# Mutating a helical minibinder against a DUF4265 protein

An arginine reaches out from a strand of the target, offering a charged tip for polar partners and a long flank for nonpolar ones. Around it lie further strand residues, loops and a bit of helix. The target is a DUF4265 domain-containing protein from Mycobacteroides, and the sequence here may represent just one domain.

Target sequence: MRIDDAFAVELEPDEDDPEAPTVITDVLSVDLLEGGFIQVVAPRPHKMDGHVLVDSTIYPARRVKRIDRRVYTLVVDSPGQHSQVRAGLNADGVRERITTLLTADGLDKRRIDKFVDHLLEGRWHDSFPDADFMAGKHAYRFMVYR

Starting minibinder, 70 residues: MKSYREELLEIFKNMSEDELDGYKDGLWSLDFKYKREYKKTGDEEIKKILKEVNRNMEILYRFYVEKFER

Backbone model:
């Protein structure tokens, strides 16, 4: 199982290396692996050139003290209505709110999930996507900020 | 010398909520108009206009987020 909105992992101290860092920041992803392990992907510290390098490290799940998840701000906008701003959402909260609105407009869940995945990845923010999903009842624009 | 973004944010700061909503709805009208024209023609000059409309929308939404940030 992957946790895509993880941004930090806190570990219990390594008994064999108590001076090792116990907090991993700028986390890109966490995967829950079989056998009681997790895999944490994070950028390498001290990038010295234009290349983006990442580290992928496996920890026993029992060492994981906490996984911190990103907090998003969702803007929902429509013509003729005040813009709605909601802070303090995780990825599931963003998905639930958008799903409620677009399901009410008759869009199927598969299309809604694809759209939400795209928003959370940030790929359509600077282009001109059709935010109403061609539903025709409401025109929406959704913006997700980190 | 102020950037375009800085000039627009200064204008927004002096607008009431009703004026901001009117500005937003004007951007929606332009968005609908030029989206239809781009779909019909494929004219890349229309795509540039839509990109500018989206830029103004983005600046407005960031203004709202900063205004209502907790």
């Amino acid at each position: 199982m992957r946790i895509d909105d993880a941004f930090a992992v806190e570990l219990e101290p390594d008994e064999d290396d108590p001076e090792a860092p116990t907090v991993i920041t700028d986390v890109l992803s966490v995967d829950l692996l079989e056998g009681g392990f997790i895999q944490v992907v994070a950028p390498r510290p001290h990038k010295m050139d234009g290349h983006v390098l990442v580290d992928s490290t496996i920890y026993p799940a029992r060492r994981v003290k906490r996984i911190d998840r990103r907090v998003y701000t969702l803007v929902v906008d429509s013509p003729g209505q005040h813009s709605q701003v909601r802070a303090g959402l995780n990825a599931d909260g963003v998905r639930e709110r958008i799903t409620t609105l677009l399901t009410a407009d008759g869009l199927d869940k598969r299309r809604i999930d694809k759209f939400v995945d795209h928003l959370l990845e940030g790929r359509w923010h600077d282009s001109f996507p059709d935010a109403d999903f061609m539903a025709g009842k409401h025109a929406y624009r959704f913006m997700v900020y980190r | 010398m102020k950037s375009y973004r800085e000039e627009l944010l200064e204008i927004f700061k002096n607008m009431s909520e009703d004026e901001l909503d009117g500005y937003k709805d004007g951007l929606w009208s332009l968005d609908f108009k030029y989206k239809r024209e781009y779909k019909k023609t494929g004219d890349e000059e229309i795509k540039k206009i839509l990109k500018e409309v989206n830029r103004n929308m983005e600046i407005l939404y960031r203004f709202y987020v900063e205004k209502f940030e907790r």

Every structure and outcome described here comes from computation, and none from measurement.

The arginine is the target's R141. In the starting model, the binder's W28, on helix 2, and Y61, on helix 3, both lie against it and hydrogen-bond to the target's D77. Each mutant below is built from, and compared with, the best design at that point, called the parent. Mutations are always in the binder.

## Mutant 1: D21L/W28F

Computationally, the binder carrying D21L/W28F binds far less favorably than the parent, so the pair is dropped.

Both positions are on helix 2. D21 hydrogen-bonds to the target's H82, while W28 nestles among target residues D77 to P79 and A139 to R141. The mutant cannot be placed reliably on the target, so its contacts are unknown. Phenylalanine is smaller than tryptophan and lacks the ring NH that can bond to D77, and leucine's side chain cannot hydrogen-bond either. Either change could contribute to the loss.

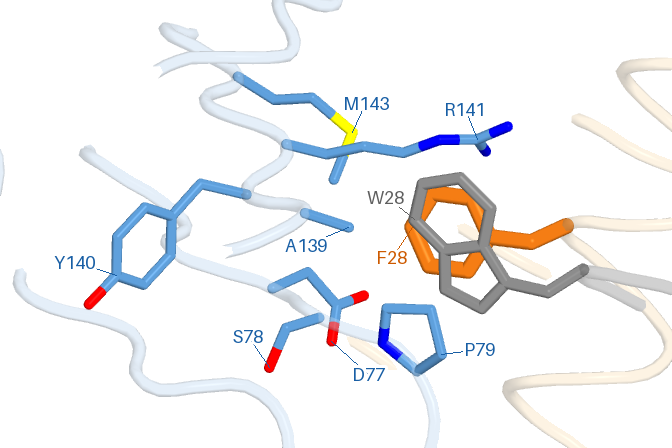
W28F beside target residues including D77, P79 and R141, with the old side chain gray, the new one orange and the target's residues blue. Dashes in these pictures mark polar contacts in a single prediction; the text counts only contacts that most of the models share.

## Mutant 2: V65E

In this binder, V65E is predicted to reduce binding sharply, and the parent stays.

V65, on helix 3, rests against the target's T73 and Y145. With glutamate there, no dependable bound arrangement emerges. A likely reason is that this patch suits a compact nonpolar group, whereas a carboxylate would have to shed water without a positive partner to compensate.

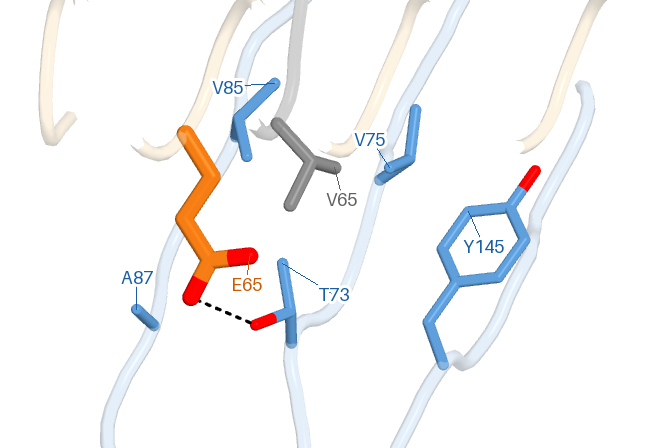
V65E with the target's T73, V75, V85 and Y145.

## Mutant 3: D21Y

With D21Y, the binder is expected to hold the target about as firmly as before, and the mutation is not kept.

Aspartate touches the target's H82 and hydrogen-bonds to it. Tyrosine lies along the target loop from G80 to H82 and bonds instead to the backbone of G80 and Q81. One set of interactions seems to replace another of similar worth.

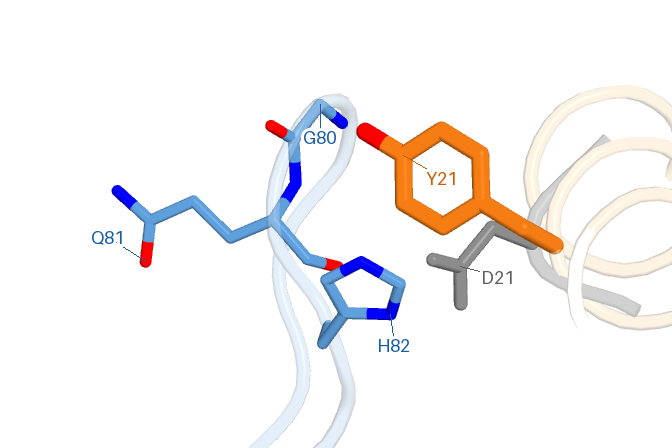
D21Y with the target's G80, Q81 and H82.

## Mutant 4: M57F

The binder carrying M57F is computed to bind more favorably, and it becomes the parent.

M57, on helix 3, only grazes the target's R141, whereas phenylalanine settles against it. Aromatic rings are good partners for arginine, whose flat, positive head can lie over a ring face. Phenylalanine also has less flexibility to lose than methionine. The fuller contact probably explains the gain.

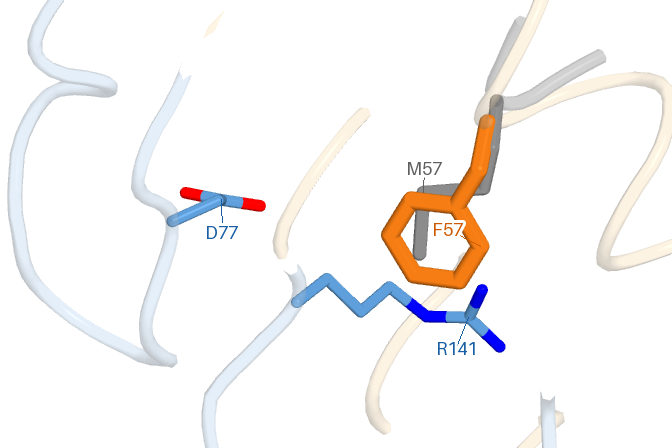
M57F with the target's D77 and R141.

## Mutant 5: K24N/W28Y

K24N/W28Y greatly reduces predicted binding and is discarded.

In the parent, K24 on helix 2 forms a salt bridge with the target's D77 and hydrogen-bonds to the backbone of S78 and Q81. W28 engages D77 as well. The mutant yields no trustworthy complex to inspect. Asparagine lacks lysine's reach and charge, and tyrosine puts its hydrogen-bond donor in a different place from tryptophan's. The grip around D77 plausibly suffers, though the two effects cannot be separated.

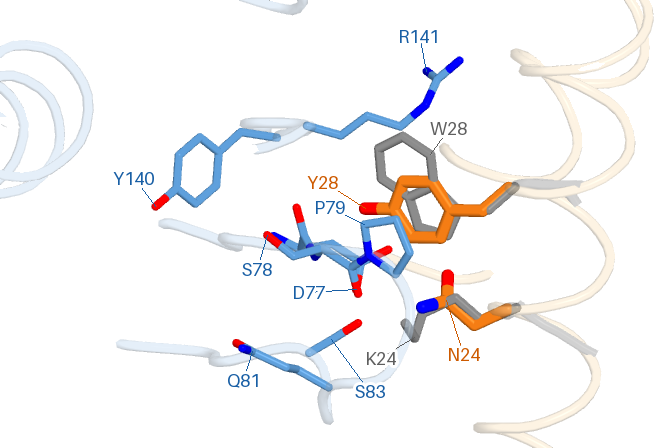
K24N/W28Y laid onto the earlier design's pose, with target residues including D77, S78, Q81 and R141.

## Mutant 6: D31F

With D31F, the modelled binder holds the target more firmly, so D31F joins M57F in the parent.

D31, on helix 2, forms a salt bridge with the target's R141. Phenylalanine gives that up and leans on the target's D130 and F133. The binder's W28 and F32 now meet F133 too, and its K35 is no longer close to the like-charged R141, regaining the salt bridge to D130 seen in the starting model.

An exposed salt bridge often contributes little, because water solvates both partners well. Here a cluster of aromatic rings appears to be worth more.

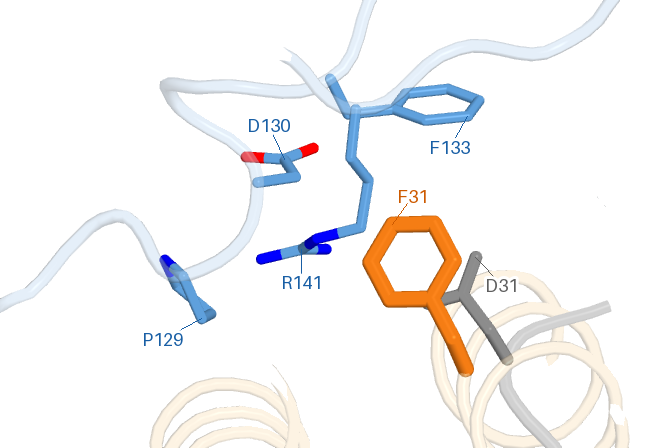
D31F with the target's P129, D130, F133 and R141.

## Mutant 7: K24G/E58S

Computationally, the K24G/E58S mutant binds much less favorably than the parent, which is retained.

Glycine removes the side chain that links K24 to the target's D77, S78 and Q81, and it also tends to destabilize helices. On helix 3, serine shortens the side chain with which E58 reaches the target's M143. The mutant's position on the target is too uncertain to give new contacts. Losing K24 is a reasonable suspect, as in mutant 5, but neither mutant changes it alone.

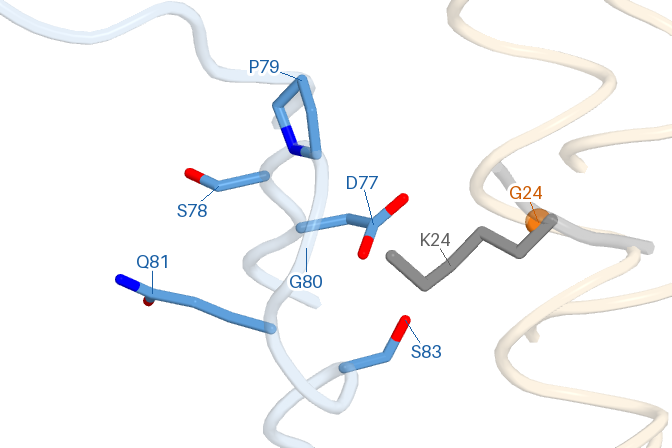
K24G laid onto the earlier design's pose, with target residues including D77, S78 and Q81.

## Mutant 8: F32L

In this binder, F32L weakens predicted binding, so F32 stays.

From helix 2, the phenylalanine spans the target's P79, F133 and A139. Leucine keeps only F133. Elsewhere, the binder's K47 loses a hydrogen bond to the backbone of target S127, while its D21 gains contact with target H82. Being hydrophobic is apparently not enough at position 32, where the ring's breadth seems to matter.

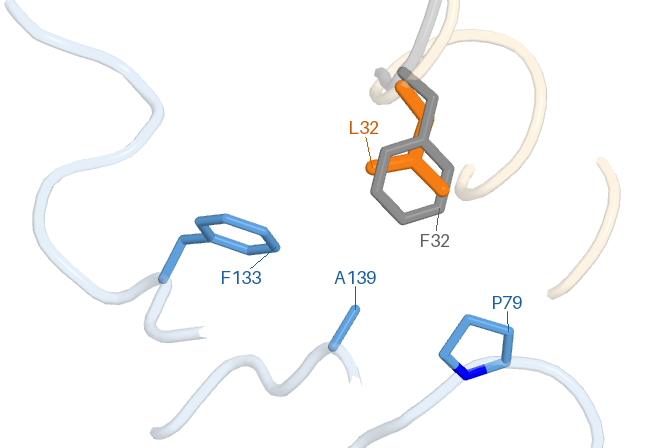
F32L with the target's P79, F133 and A139.

## Mutant 9: F57W/E58V

With F57W/E58V, the binder is predicted to hold the target far less firmly, and neither mutation is kept.

Tryptophan preserves F57's contact with the target's R141, reaches F133 and hydrogen-bonds to D77. Valine gives up E58's contact with target M143 and only brushes R141 and Y145. The binder's F32 loses target P79, and its L50 shifts from target P129 to F128. The bulkier ring may disturb its neighbors, but these mixed changes do not readily explain so large a drop.

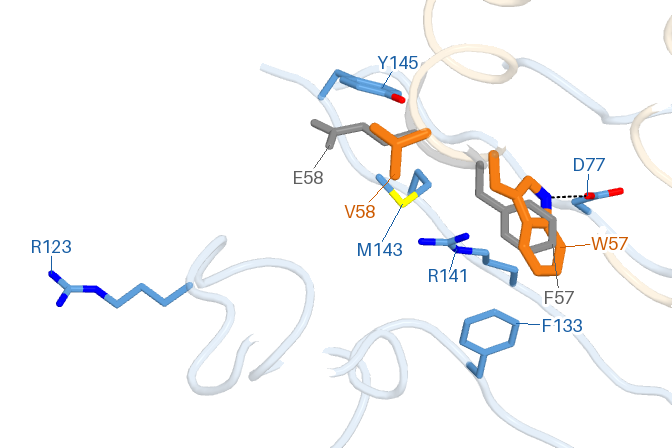
F57W/E58V with target residues including D77, F133, R141 and M143.

## Mutant 10: F57W/Y61F

The binder carrying F57W/Y61F is computed to bind far less favorably, leaving the parent in place.

W57 lies against the target's R141, as F57 does. F61 keeps tyrosine's contacts with the target's V75, D77, R141 and M143, but has no hydroxyl to bond to D77. The binder's W28 also loses its packing against D77, and its K47 loses the bond to target S127, while its L50 gains target F128.

It is tempting to blame the missing hydroxyl. However, F57W also appears in mutant 9, so either mutation, or both, could be responsible.

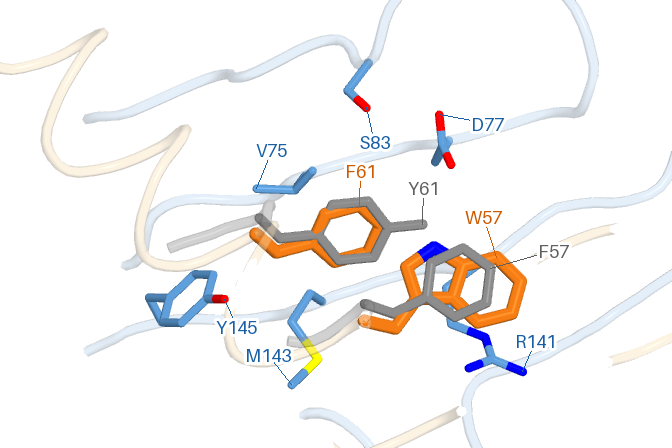
F57W/Y61F with target residues including V75, D77, R141 and M143.

## Mutant 11: E58N/F68H

In this binder, E58N/F68H boosts predicted binding, and both mutations pass into the parent.

On helix 3, E58 rests on the target's M143, whereas asparagine only skims M143 and Y145. F68, which touches target V85 in the starting model, has no consistent contact in the parent, and histidine restores that packing. The binder's D21 also gains contact with target H82. The renewed V85 contact or the removal of a negative charge may help, but the gain belongs to the pair.

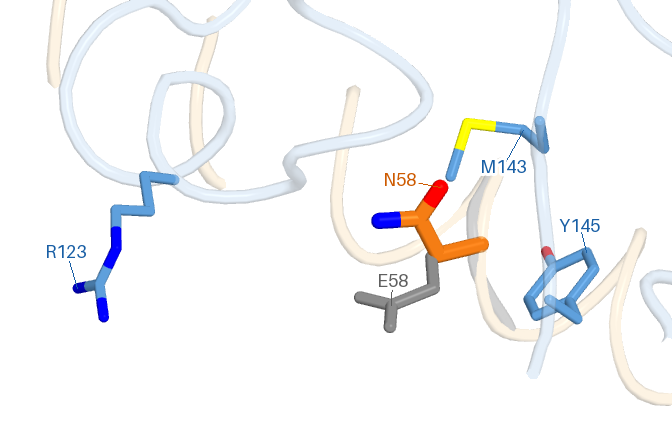
E58N with the target's R123, M143 and Y145.

## Mutant 12: R62K

With R62K, the modelled hold on the target is about as firm as the parent's, so R62 remains.

Both side chains make only glancing contact from helix 3 with the target's Y145. Exchanging one long, positive residue for another at the rim leaves the chemistry much the same.

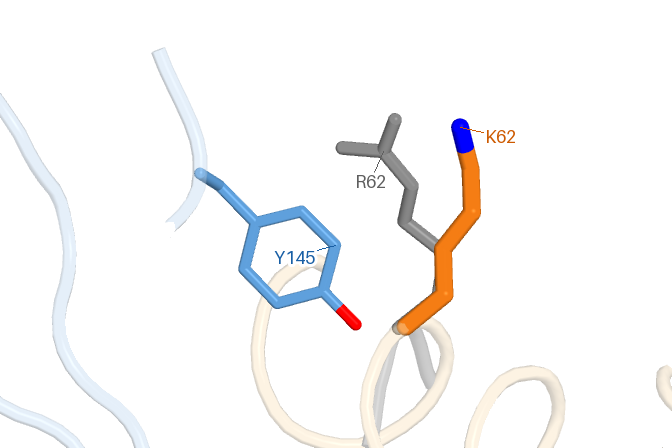
R62K with the target's Y145.

## Mutant 13: L50Y/N54D

Computationally, the binder carrying L50Y/N54D binds less favorably than the parent and is set aside.

On helix 3, L50 sits against the target's P129, but tyrosine finds no lasting partner. N54 hydrogen-bonds to the target's R141. Aspartate turns this into a salt bridge, yet also brings negative charge near target D126. The binder's F31 loses contact with target D130 as well. Repulsion and lost packing may together outweigh the new bridge, so check all the neighbors of any added charge.

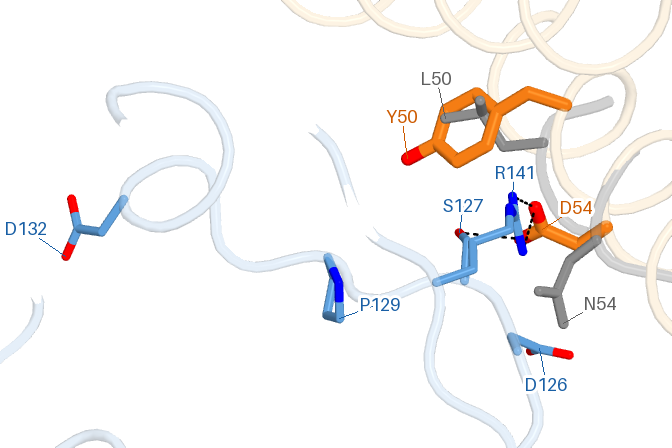
L50Y/N54D with target residues including D126, P129 and R141.

## Mutant 14: E69R

E69R leaves predicted binding essentially unaltered and is not carried forward.

E69, at the end of helix 3, scarcely reaches the target's T73, and arginine makes no persistent contact. Tolerance of a charge reversal suggests that this side chain mostly faces solvent.

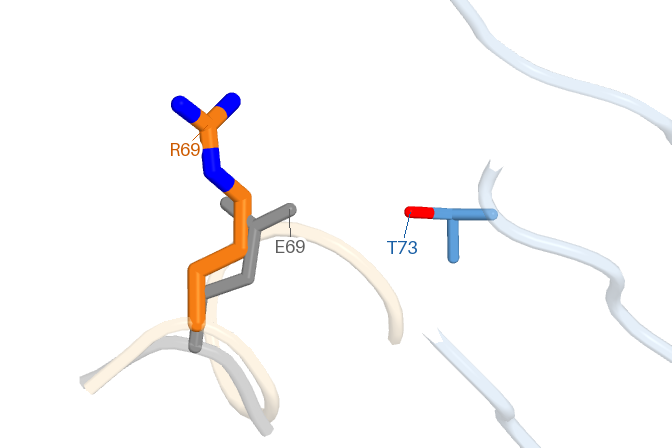
E69R with the target's T73.

## Mutant 15: D21Y

With D21Y, now in the updated parent, the binder is expected to hold the target about as firmly, and D21 stays.

Tyrosine again trades the hydrogen bond to the target's H82 for bonds to the backbone of G80 and Q81, while lying along that loop. The mutations adopted since mutant 3 do not appear to change this balance.

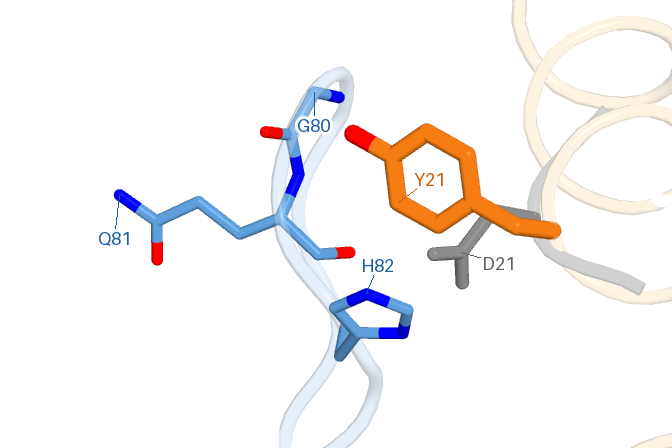
D21Y beside target residues G80, Q81 and H82.

## Mutant 16: R62I

The binder carrying R62I is computed to bind comparably to the parent, which stands.

Isoleucine makes fuller contact with the target's Y145 than arginine does, while the binder's D21 loses its packing against target H82. These changes may cancel, or both may be minor. Together with R62K, the result suggests a permissive position.

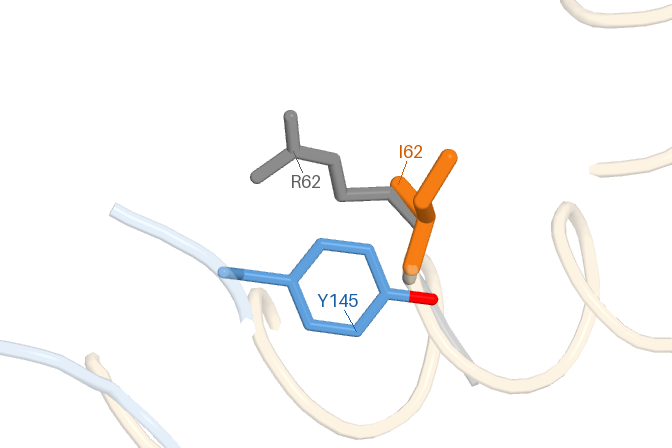
R62I with the target's Y145.

## Mutant 17: E69L

In this binder, E69L makes no appreciable difference to predicted binding and is not adopted.

Glutamate's faint contact with the target's T73 disappears, and leucine finds no regular partner. Negative, positive and nonpolar residues all fare alike here, as expected just outside an interface.

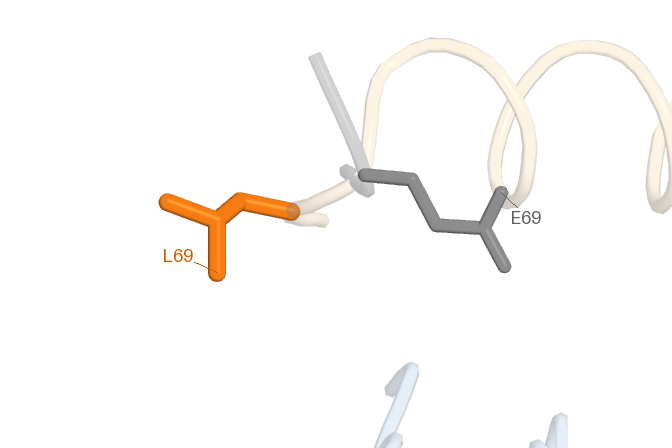
E69L, with the old binder laid onto the new pose and no target residue close enough to be drawn.

## The resulting design

The best design overall is mutant 11, which carries D31F/M57F/E58N/F68H. It is predicted to bind far better than the starting binder, and its interface is modelled with confidence.

Final sequence: MKSYREELLEIFKNMSEDELDGYKDGLWSLFFKYKREYKKTGDEEIKKILKEVNRNFNILYRFYVEKHER

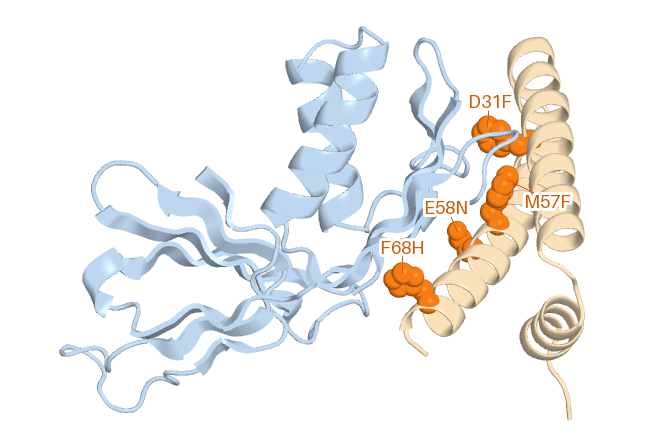
The whole final complex, with the target pale blue, the binder pale orange and the side chains that differ from the start as orange spheres.

## What this target wants from a binder

The predictions favor aromatic packing around the target's R141 and F133. Single mutations give the clearest evidence: phenylalanine is preferred to aspartate at binder position 31, to leucine at 32 and to methionine at 57. A larger ring is not necessarily better, since both mutants containing W57 fare much worse.

The favored designs also surround the target's D77 with the binder's K24, W28 and Y61, which supply a positive charge and hydrogen-bond donors. Every mutant that changes one of these loses heavily in predicted binding. Each carries another mutation too, so their individual importance remains an inference.

Along helix 3, the predictions favor keeping L50 with neutral N54, pairing N58 with H68, and retaining the small, nonpolar V65 against the target's T73 and Y145. They argue against glutamate at 65 and, less certainly, against aspartate at 54, near the target's D126. Binder positions 21, 62 and 69 accept every substitution tried, offering room for variation but no predicted gain.